The target is a DUF3788 family protein from Bacteroides fragilis: MEQQVLTNPQLPPTPALLQEVLGDNFVNFNAVMTMLGNYDIISEWNYYKDGKSWLCKALYKKKTILWLSVWNNCFKLSFFFTEKTKVGIESLEISPAIKERFNQQKAAGKLLPLIIDVRDCTLLSDIEQIVEYKMRCK

The starting binder is a nanobody (VHH): DVQLVESGGGLVQPGGSLRLSCAASESIEGIDSLAWYRQGPGEQRELVAVIVISVEKDYADSVKGRFTISRDNAKNMVYLLMSNLRPEDTAVYYCNRKGLGPWGQGTQVTVSS

Structure prediction before any mutation:
């Protein structure tokens, strides 16, 4: 059963806590965070009542690029697209599995989530392409 | 499939408030999207509000600024807080996973003087 692990509002995620909960996956987490920093994307951790968990919002200026959540067996990256902007995902040279999962999503209002589970190896090249694309979307 | 049971509807005057509840039979923590729909007499079911990955929210234009969707993963609950209610909000309200069914019986909201 997948469960979020950063659920204590009094324990903000520190590097030590993140290393503890992510274990061997911490190296993949750091690779993603370093890549975001190279694009001047700022990371903000906050506790969100709806999920009762700490989530990381990654921002370029005022634009949300992605959300990151920490689970007992992975961390997840979530990007939001619309029907207008989903078409560019098809042209990216990324894993067919990512595209397939995304294409199976039904829109929830205007929102189409693209979700990547990072478990034991990184999809850094794929993630970077999606980040770059999201940064270009209006 | 997760069973979702709506409650909290009722008769309310225009301008009033009401909070709808949706109880899930299983953990909702792993469910990416949860939403409220409504169906007025003789109308098709329409999306009212959605919460995606517990952070992103979207609303039908007709309810923006008046309705708030929320969820509580610990209680397996989804909520719709409705304020400044209007007669056109009269409908049976349902909660669901992006309209993927199965649908519950819904909860009736009637806004009338």
């Amino acid at each position: 059963m997948e469960q979020q692990v950063l659920t204590n509002p009094q324990l903000p995620p520190t590097p030590a806590l993140l290393q503890e909960v992510l274990g061997d996956n911490f190296v993949n987490f750091n690779a993603v965070m370093t890549m975001l920093g190279n694009y001047d994307i700022i990371s903000e951790w906050n506790y969100y009542k709806d999920g009762k968990s700490w989530l990381c919002k990654a921002l370029y200026k005022k634009k949300t690029i992605l959300w990151l959540s920490v689970w007992n067996n992975c961390f997840k990256l979530s990007f939001f697209f619309t029907e207008k902007t989903k078409v560019g995902i098809e042209s990216l040279e990324i894993s067919p599995a990512i595209k397939e999962r995304f294409n199976q999503q039904k829109a929830a209002g205007k929102l189409l989530p693209l979700i990547i589970d990072v478990r034991d190896c990184t999809l850094l090249s794929d993630i970077e392409q999606i980040v770059e694309y999201k940064m270009r979307c209006k | 499939d997760v069973q979702l049971v709506e409650s909290g509807g009722g008769l309310v005057q225009p301008g009033g408030s009401l909070r709808l509840s949706c109880a899930a039979s299983e953990s909702i923590e792993g469910i990416d999207s949860l939403a409220w729909y409504r169906q007025g007499p003789g109308e098709q079911r329409e999306l009212v509000a959605v919460i995606v990955i517990s952070v992103e929210k979207d609303y039908a234009d007709s309810v923006k600024g008046r309705f708030t969707i929320s969820r509580d993963n610990a209680k397996n609950m989804v909520y719709l807080l409705m304020s400044n209610l209007r007669p056109e909000d009269t409908a049976v309200y349902y909660c669901n996973r992006k309209g993927l069914g199965p649908w519950g019986q819904g909860t009736q909201v009637t806004v009338s003087s």

The site combines target strands, including Y48, L55, W67, W71, F80 and I115, with loops around Q4, D50 and K110. The nanobody meets it through all three CDRs and some framework. Numbering runs sequentially along each chain, without an antibody scheme.

All structures and binding outcomes here are predictions, untested by experiment. Each round edits the parent, the best design so far, and is compared with it.

## Round 1

Q: What does V55->Y do in CDR2?

A: Predicted binding is much weaker, so the parent stays. Valine sits against the target's Y48, L55 and W67, whereas the tyrosine variant cannot be placed reliably. This hydrophobic patch may fit valine too closely to accept a ring.

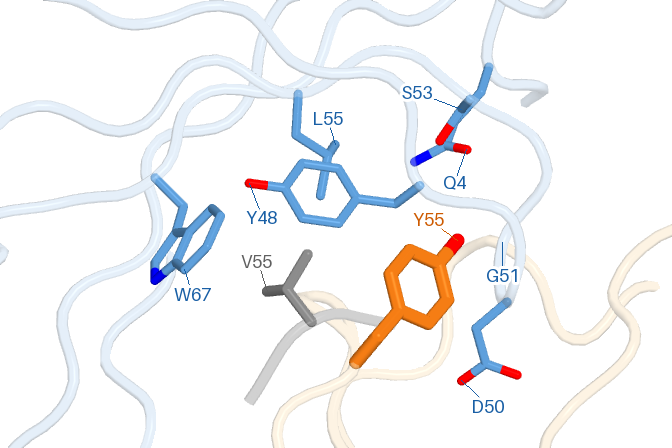
V55->Y near target Y48, L55 and W67, with the old side chain gray, the new one orange and target residues blue. These views use one predicted model apiece and draw its polar contacts as dashes; the discussion ignores those that don't recur across predictions.

## Round 2

Q: How does K98->N in CDR3 fare?

A: The modelled interface improves greatly, and this becomes the parent. Lysine hydrogen-bonded to target Q105 and the K106 backbone. Asparagine bonds to the A107 backbone, uses its own backbone to bond with K106, and keeps the contact with A108. A short, neutral side chain may suit this lysine-bearing loop better than another positive charge.

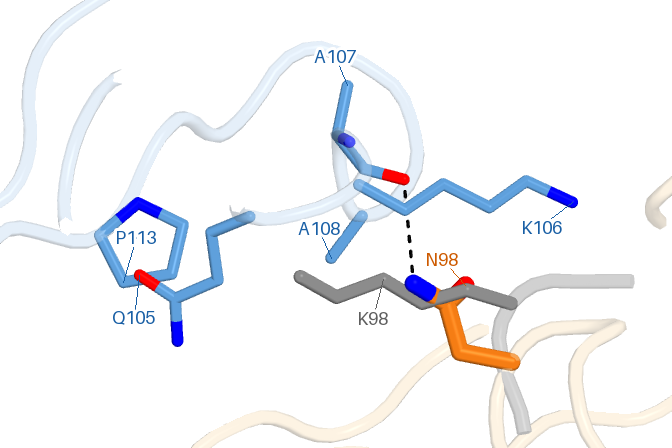
K98->N beside target Q105, K106, A107 and A108.

## Round 3

Q: What follows from I53->F in CDR2 with N98->D and L100->V in CDR3?

A: Predicted binding is sharply reduced, and the edits are dropped. Phenylalanine keeps target F80 but trades W67 and S78 for P113 and I115. Aspartate loses asparagine's hydrogen bonds, while valine still meets target K106. The lost bonds may matter, but no edit is isolated.

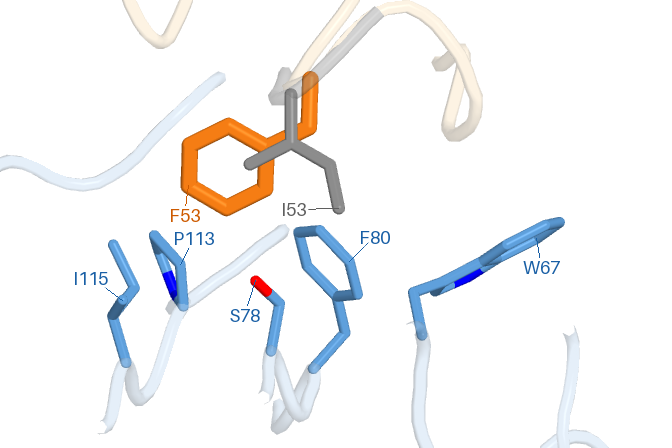
I53->F among target W67, S78, F80, P113 and I115.

## Round 4

Q: What about S33->L in CDR1, together with I53->F and V55->I?

A: The modelled interface deteriorates badly, leaving the parent in place. Leucine adds packing against target A108 and P113. However, phenylalanine exchanges target W67, S78 and F80 for I115, and isoleucine loses target Y48. The added bulk may disturb how CDR2 sits, though the edits cannot be judged separately.

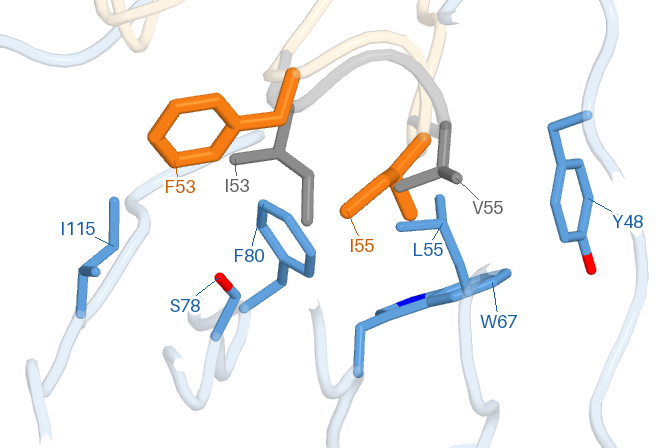
I53->F and V55->I near target Y48, L55, W67, F80 and I115.

## Round 5

Q: How do E29->Y in CDR1 and I53->L and S54->G in CDR2 work together?

A: Predicted binding is stronger, and all three carry forward. Tyrosine gives up glutamate's contact with target W71 but reaches T7 and K52, hydrogen-bonding to the K52 backbone. Leucine and glycine touch the target more lightly than their predecessors. Elsewhere, binder D58 gains a salt bridge to target K110, and binder Y59 a backbone hydrogen bond to it. This round alone cannot divide the credit.

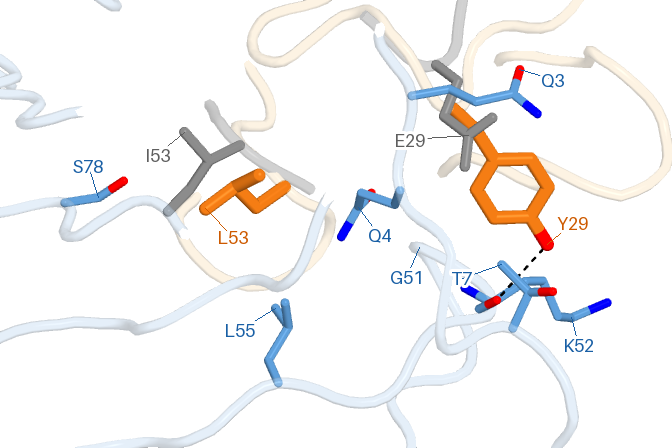
E29->Y and I53->L with target Q3, Q4, T7, K52, L55 and S78.

## Round 6

Q: What happens with V55->P?

A: The edit is predicted to weaken binding severely and is discarded. No dependable pose replaces valine's fit against target Y48, L55 and W67. Proline is also small and nonpolar, so shape and backbone geometry probably matter here too.

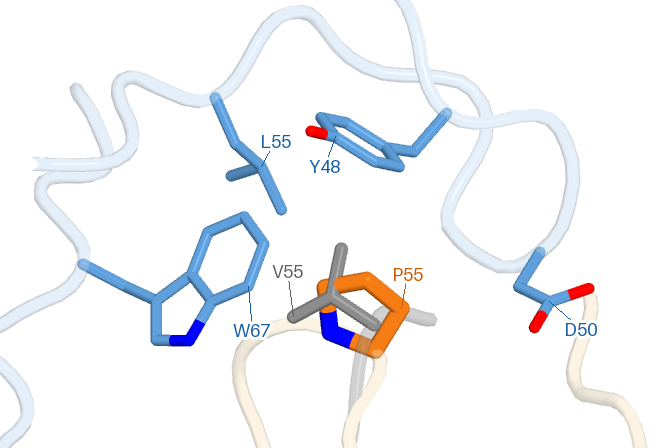
V55->P beside target Y48, L55 and W67.

## Round 7

Q: What is the effect of Y29->L?

A: Predicted binding falls steeply, so tyrosine stays. It lies against target Q3, T7 and K52, while the leucine variant has no trustworthy placement. Leucine lacks both the ring and the hydroxyl, suggesting that hydrophobicity alone is insufficient.

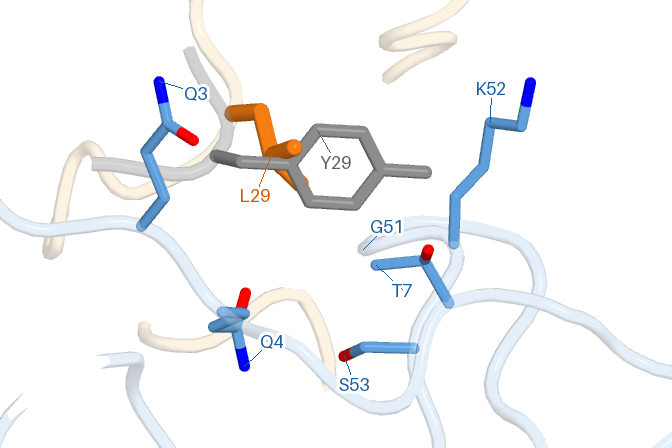
Y29->L near target Q3, Q4, T7 and K52.

## Round 8

Q: What comes of the reversal L53->I?

A: Predicted binding is reduced, and leucine is retained. Isoleucine presses against target W67 and F80, where leucine only grazes its surroundings, but binder E56 loses its packing against W67. Branching nearer the backbone may shift neighbouring residues, so more direct contact need not help.

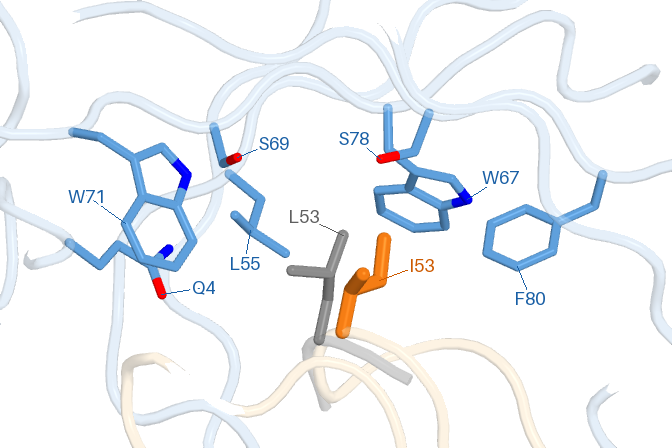
L53->I among target L55, W67, S78 and F80.

## Round 9

Q: How does the design respond to S27->I in CDR1 with V55->W and E56->R in CDR2?

A: The modelled interface deteriorates drastically, and the parent stands. Serine only brushed target Q3, but valine occupied the hydrophobic patch and glutamate hydrogen-bonded to target W67. The variant's position is uncertain. Tryptophan fits the pattern of earlier valine replacements, although the other edits may contribute.

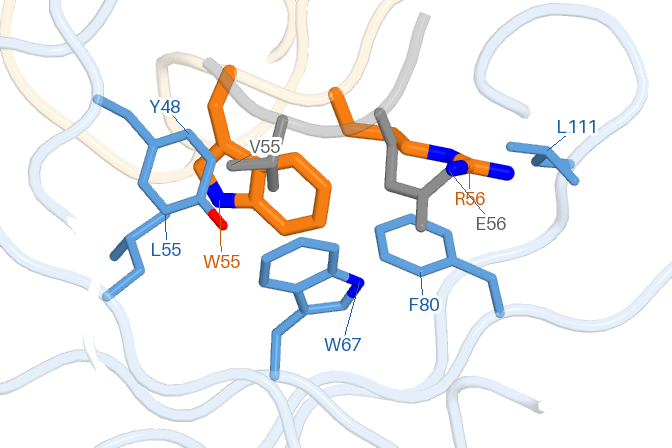
V55->W and E56->R near target Y48, L55, W67 and F80.

## Round 10

Q: What does L53->F do by itself?

A: Predicted binding is far weaker, and the edit is set aside. Leucine sits loosely by target L55, W67, W71 and S78, while phenylalanine yields no reliable complex. Together with rounds 3 and 4, this suggests the space is poorly shaped for a ring.

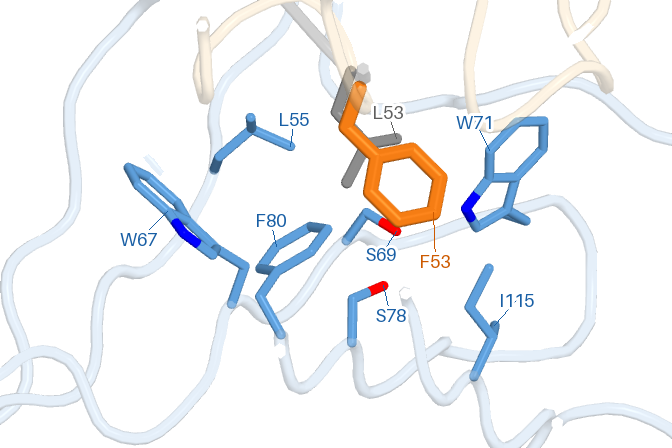
L53->F among target L55, W67, W71, S78 and F80.

## Round 11

Q: How does D58->W in CDR2 turn out?

A: It is predicted to weaken binding greatly, so aspartate remains. Tryptophan rests against target G109 and K110 but loses the salt bridge and hydrogen bond to K110. Binder Y59 and D61 also lose their links to that lysine. Packing apparently cannot replace this polar network.

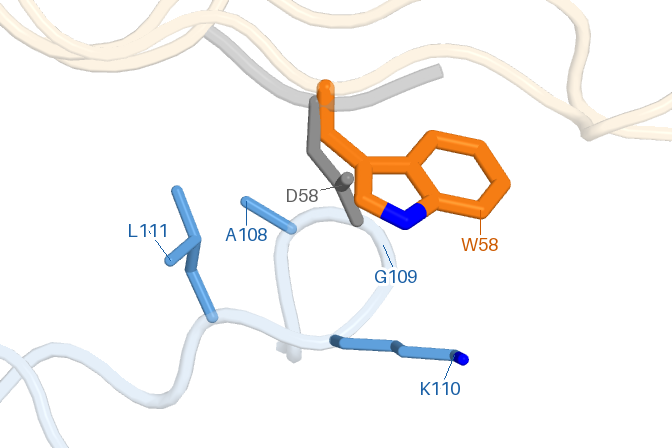
D58->W beside target G109, K110 and L111.

## Round 12

Q: What happens on reverting with Y29->E?

A: Predicted binding is much reduced, and the parent is kept. Glutamate hydrogen-bonds to the target Q4 backbone but lacks tyrosine's contacts with Q3, T7 and K52. Binder Y59 and D61 also let go of target K110. Tyrosine therefore seems to help orient the whole nanobody.

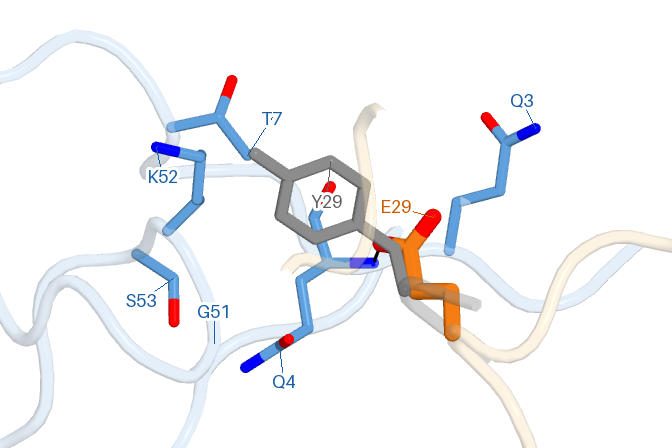
Y29->E near target Q3, Q4, T7 and K52.

## Round 13

Q: What results from combining S27->N, D58->Y and Y59->F?

A: The modelled interface deteriorates heavily, and none is adopted. The variant cannot be confidently positioned. In the parent, serine skims target Q3, while binder D58 and the Y59 backbone hold target K110. Losing the acid is a plausible cause, though it is not isolated here.

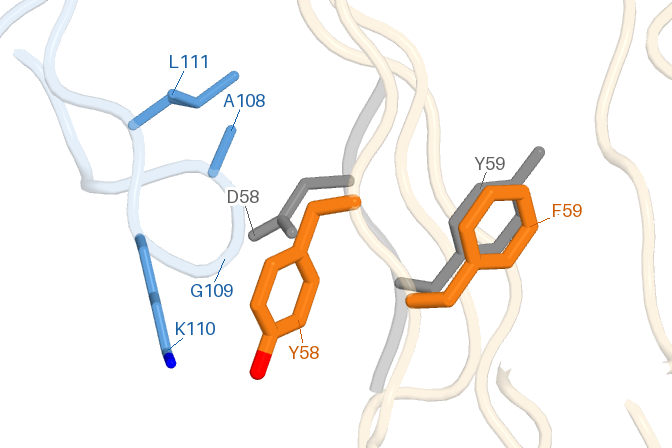
D58->Y and Y59->F beside target G109, K110 and L111.

## Round 14

Q: What does G54->D do in CDR2?

A: Predicted binding is far weaker, so glycine stays. It lies lightly against target D50 and G51, and no convincing pose emerges with aspartate. The new acid may repel D50 or crowd the loop.

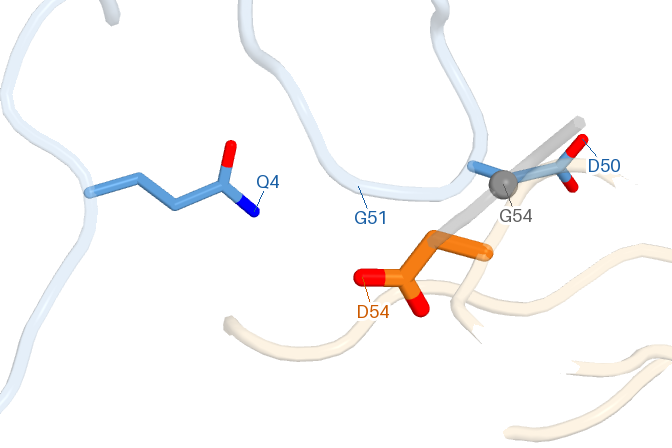
G54->D next to target D50 and G51.

## Round 15

Q: How do L53->G, D58->F and L100->E fare as a set?

A: They are predicted to weaken binding sharply and are left behind, with no dependable placement. Glycine removes the side chain facing the target strands, and phenylalanine removes the acid paired with target K110. Binder L100 had no consistent contact to lose. Their separate effects are unknown.

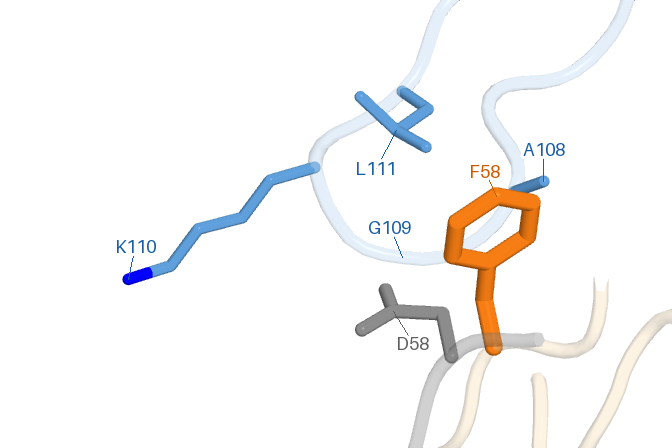
D58->F beside target G109, K110 and L111.

## Round 16

Q: What is the outcome of G30->D in CDR1?

A: The modelled interface deteriorates, and glycine is kept. Glycine grazes target E2, Q3 and W71. Aspartate settles against W71, while binder L53 gains packing with target F80 and binder E56 loses it with W67. The contacts offer no clear explanation, though charge may sit poorly against the ring.

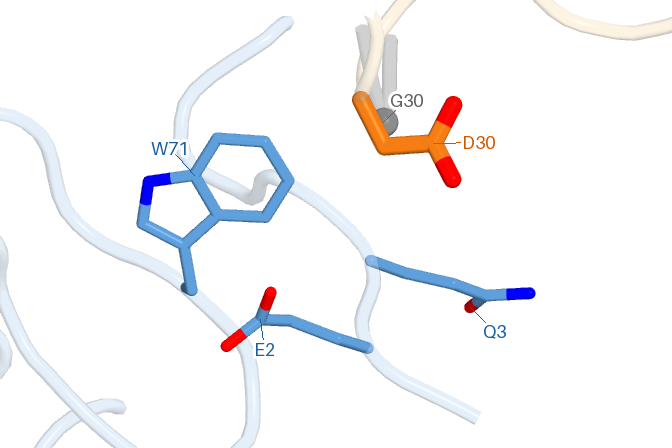
G30->D near target E2, Q3 and W71.

## Round 17

Q: What does D32->I do in CDR1?

A: Predicted binding is improved, and the edit is kept. Aspartate lay against target W71, and isoleucine extends that contact to K76 and I115. Binder L53 also settles against target L55. A nonpolar side chain probably suits this surface of ring and hydrocarbon better than an acid.

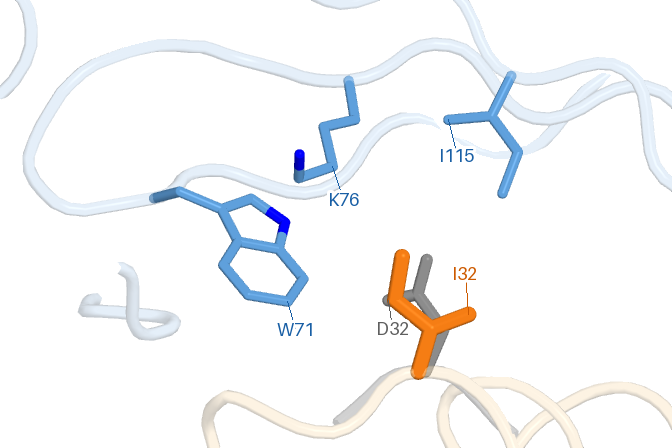
D32->I against target W71, K76 and I115.

## The resulting design

The best design carries E29->Y, D32->I, I53->L, S54->G and K98->N. Its interface is confidently modelled, and predicted binding is much stronger than at the start.

Final sequence: DVQLVESGGGLVQPGGSLRLSCAASESIYGIISLAWYRQGPGEQRELVAVIVLGVEKDYADSVKGRFTISRDNAKNMVYLLMSNLRPEDTAVYYCNRNGLGPWGQGTQVTVSS

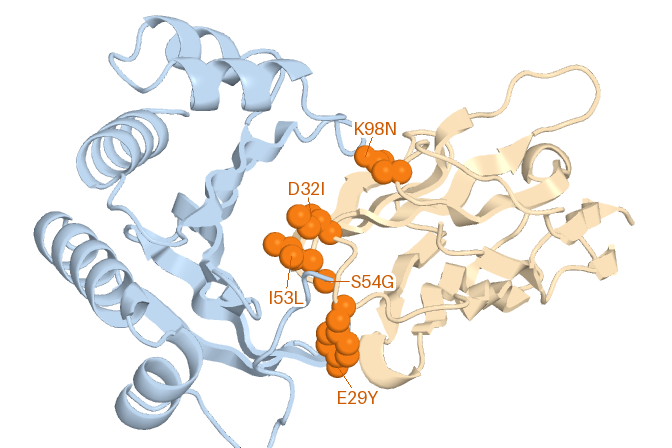
The final complex, with the target pale blue, the binder pale orange and side chains that differ from the start as orange spheres.

## What this target wants

On the target's strands, the predictions favor modest aliphatic side chains: binder V55 against Y48, L55 and W67, binder L53 alongside it, and binder I32 against W71, K76 and I115. Binder E56 adds a hydrogen bond to target W67, though it was never edited alone.

Around the loops, they favor specific polar contacts. Binder Y29 bridges target Q4, T7 and K52, binder D58 pairs with target K110, and neutral binder N98 bonds to the target A107 backbone. The salt bridges from binder K57 to target D50 and binder D72 to target K52 are present from start to finish, but their importance is untested.

The predictions argue against replacing binder V55 or Y29, placing aromatic rings at binder positions 53 or 58, and putting aspartate at binder positions 30, 32 or 54.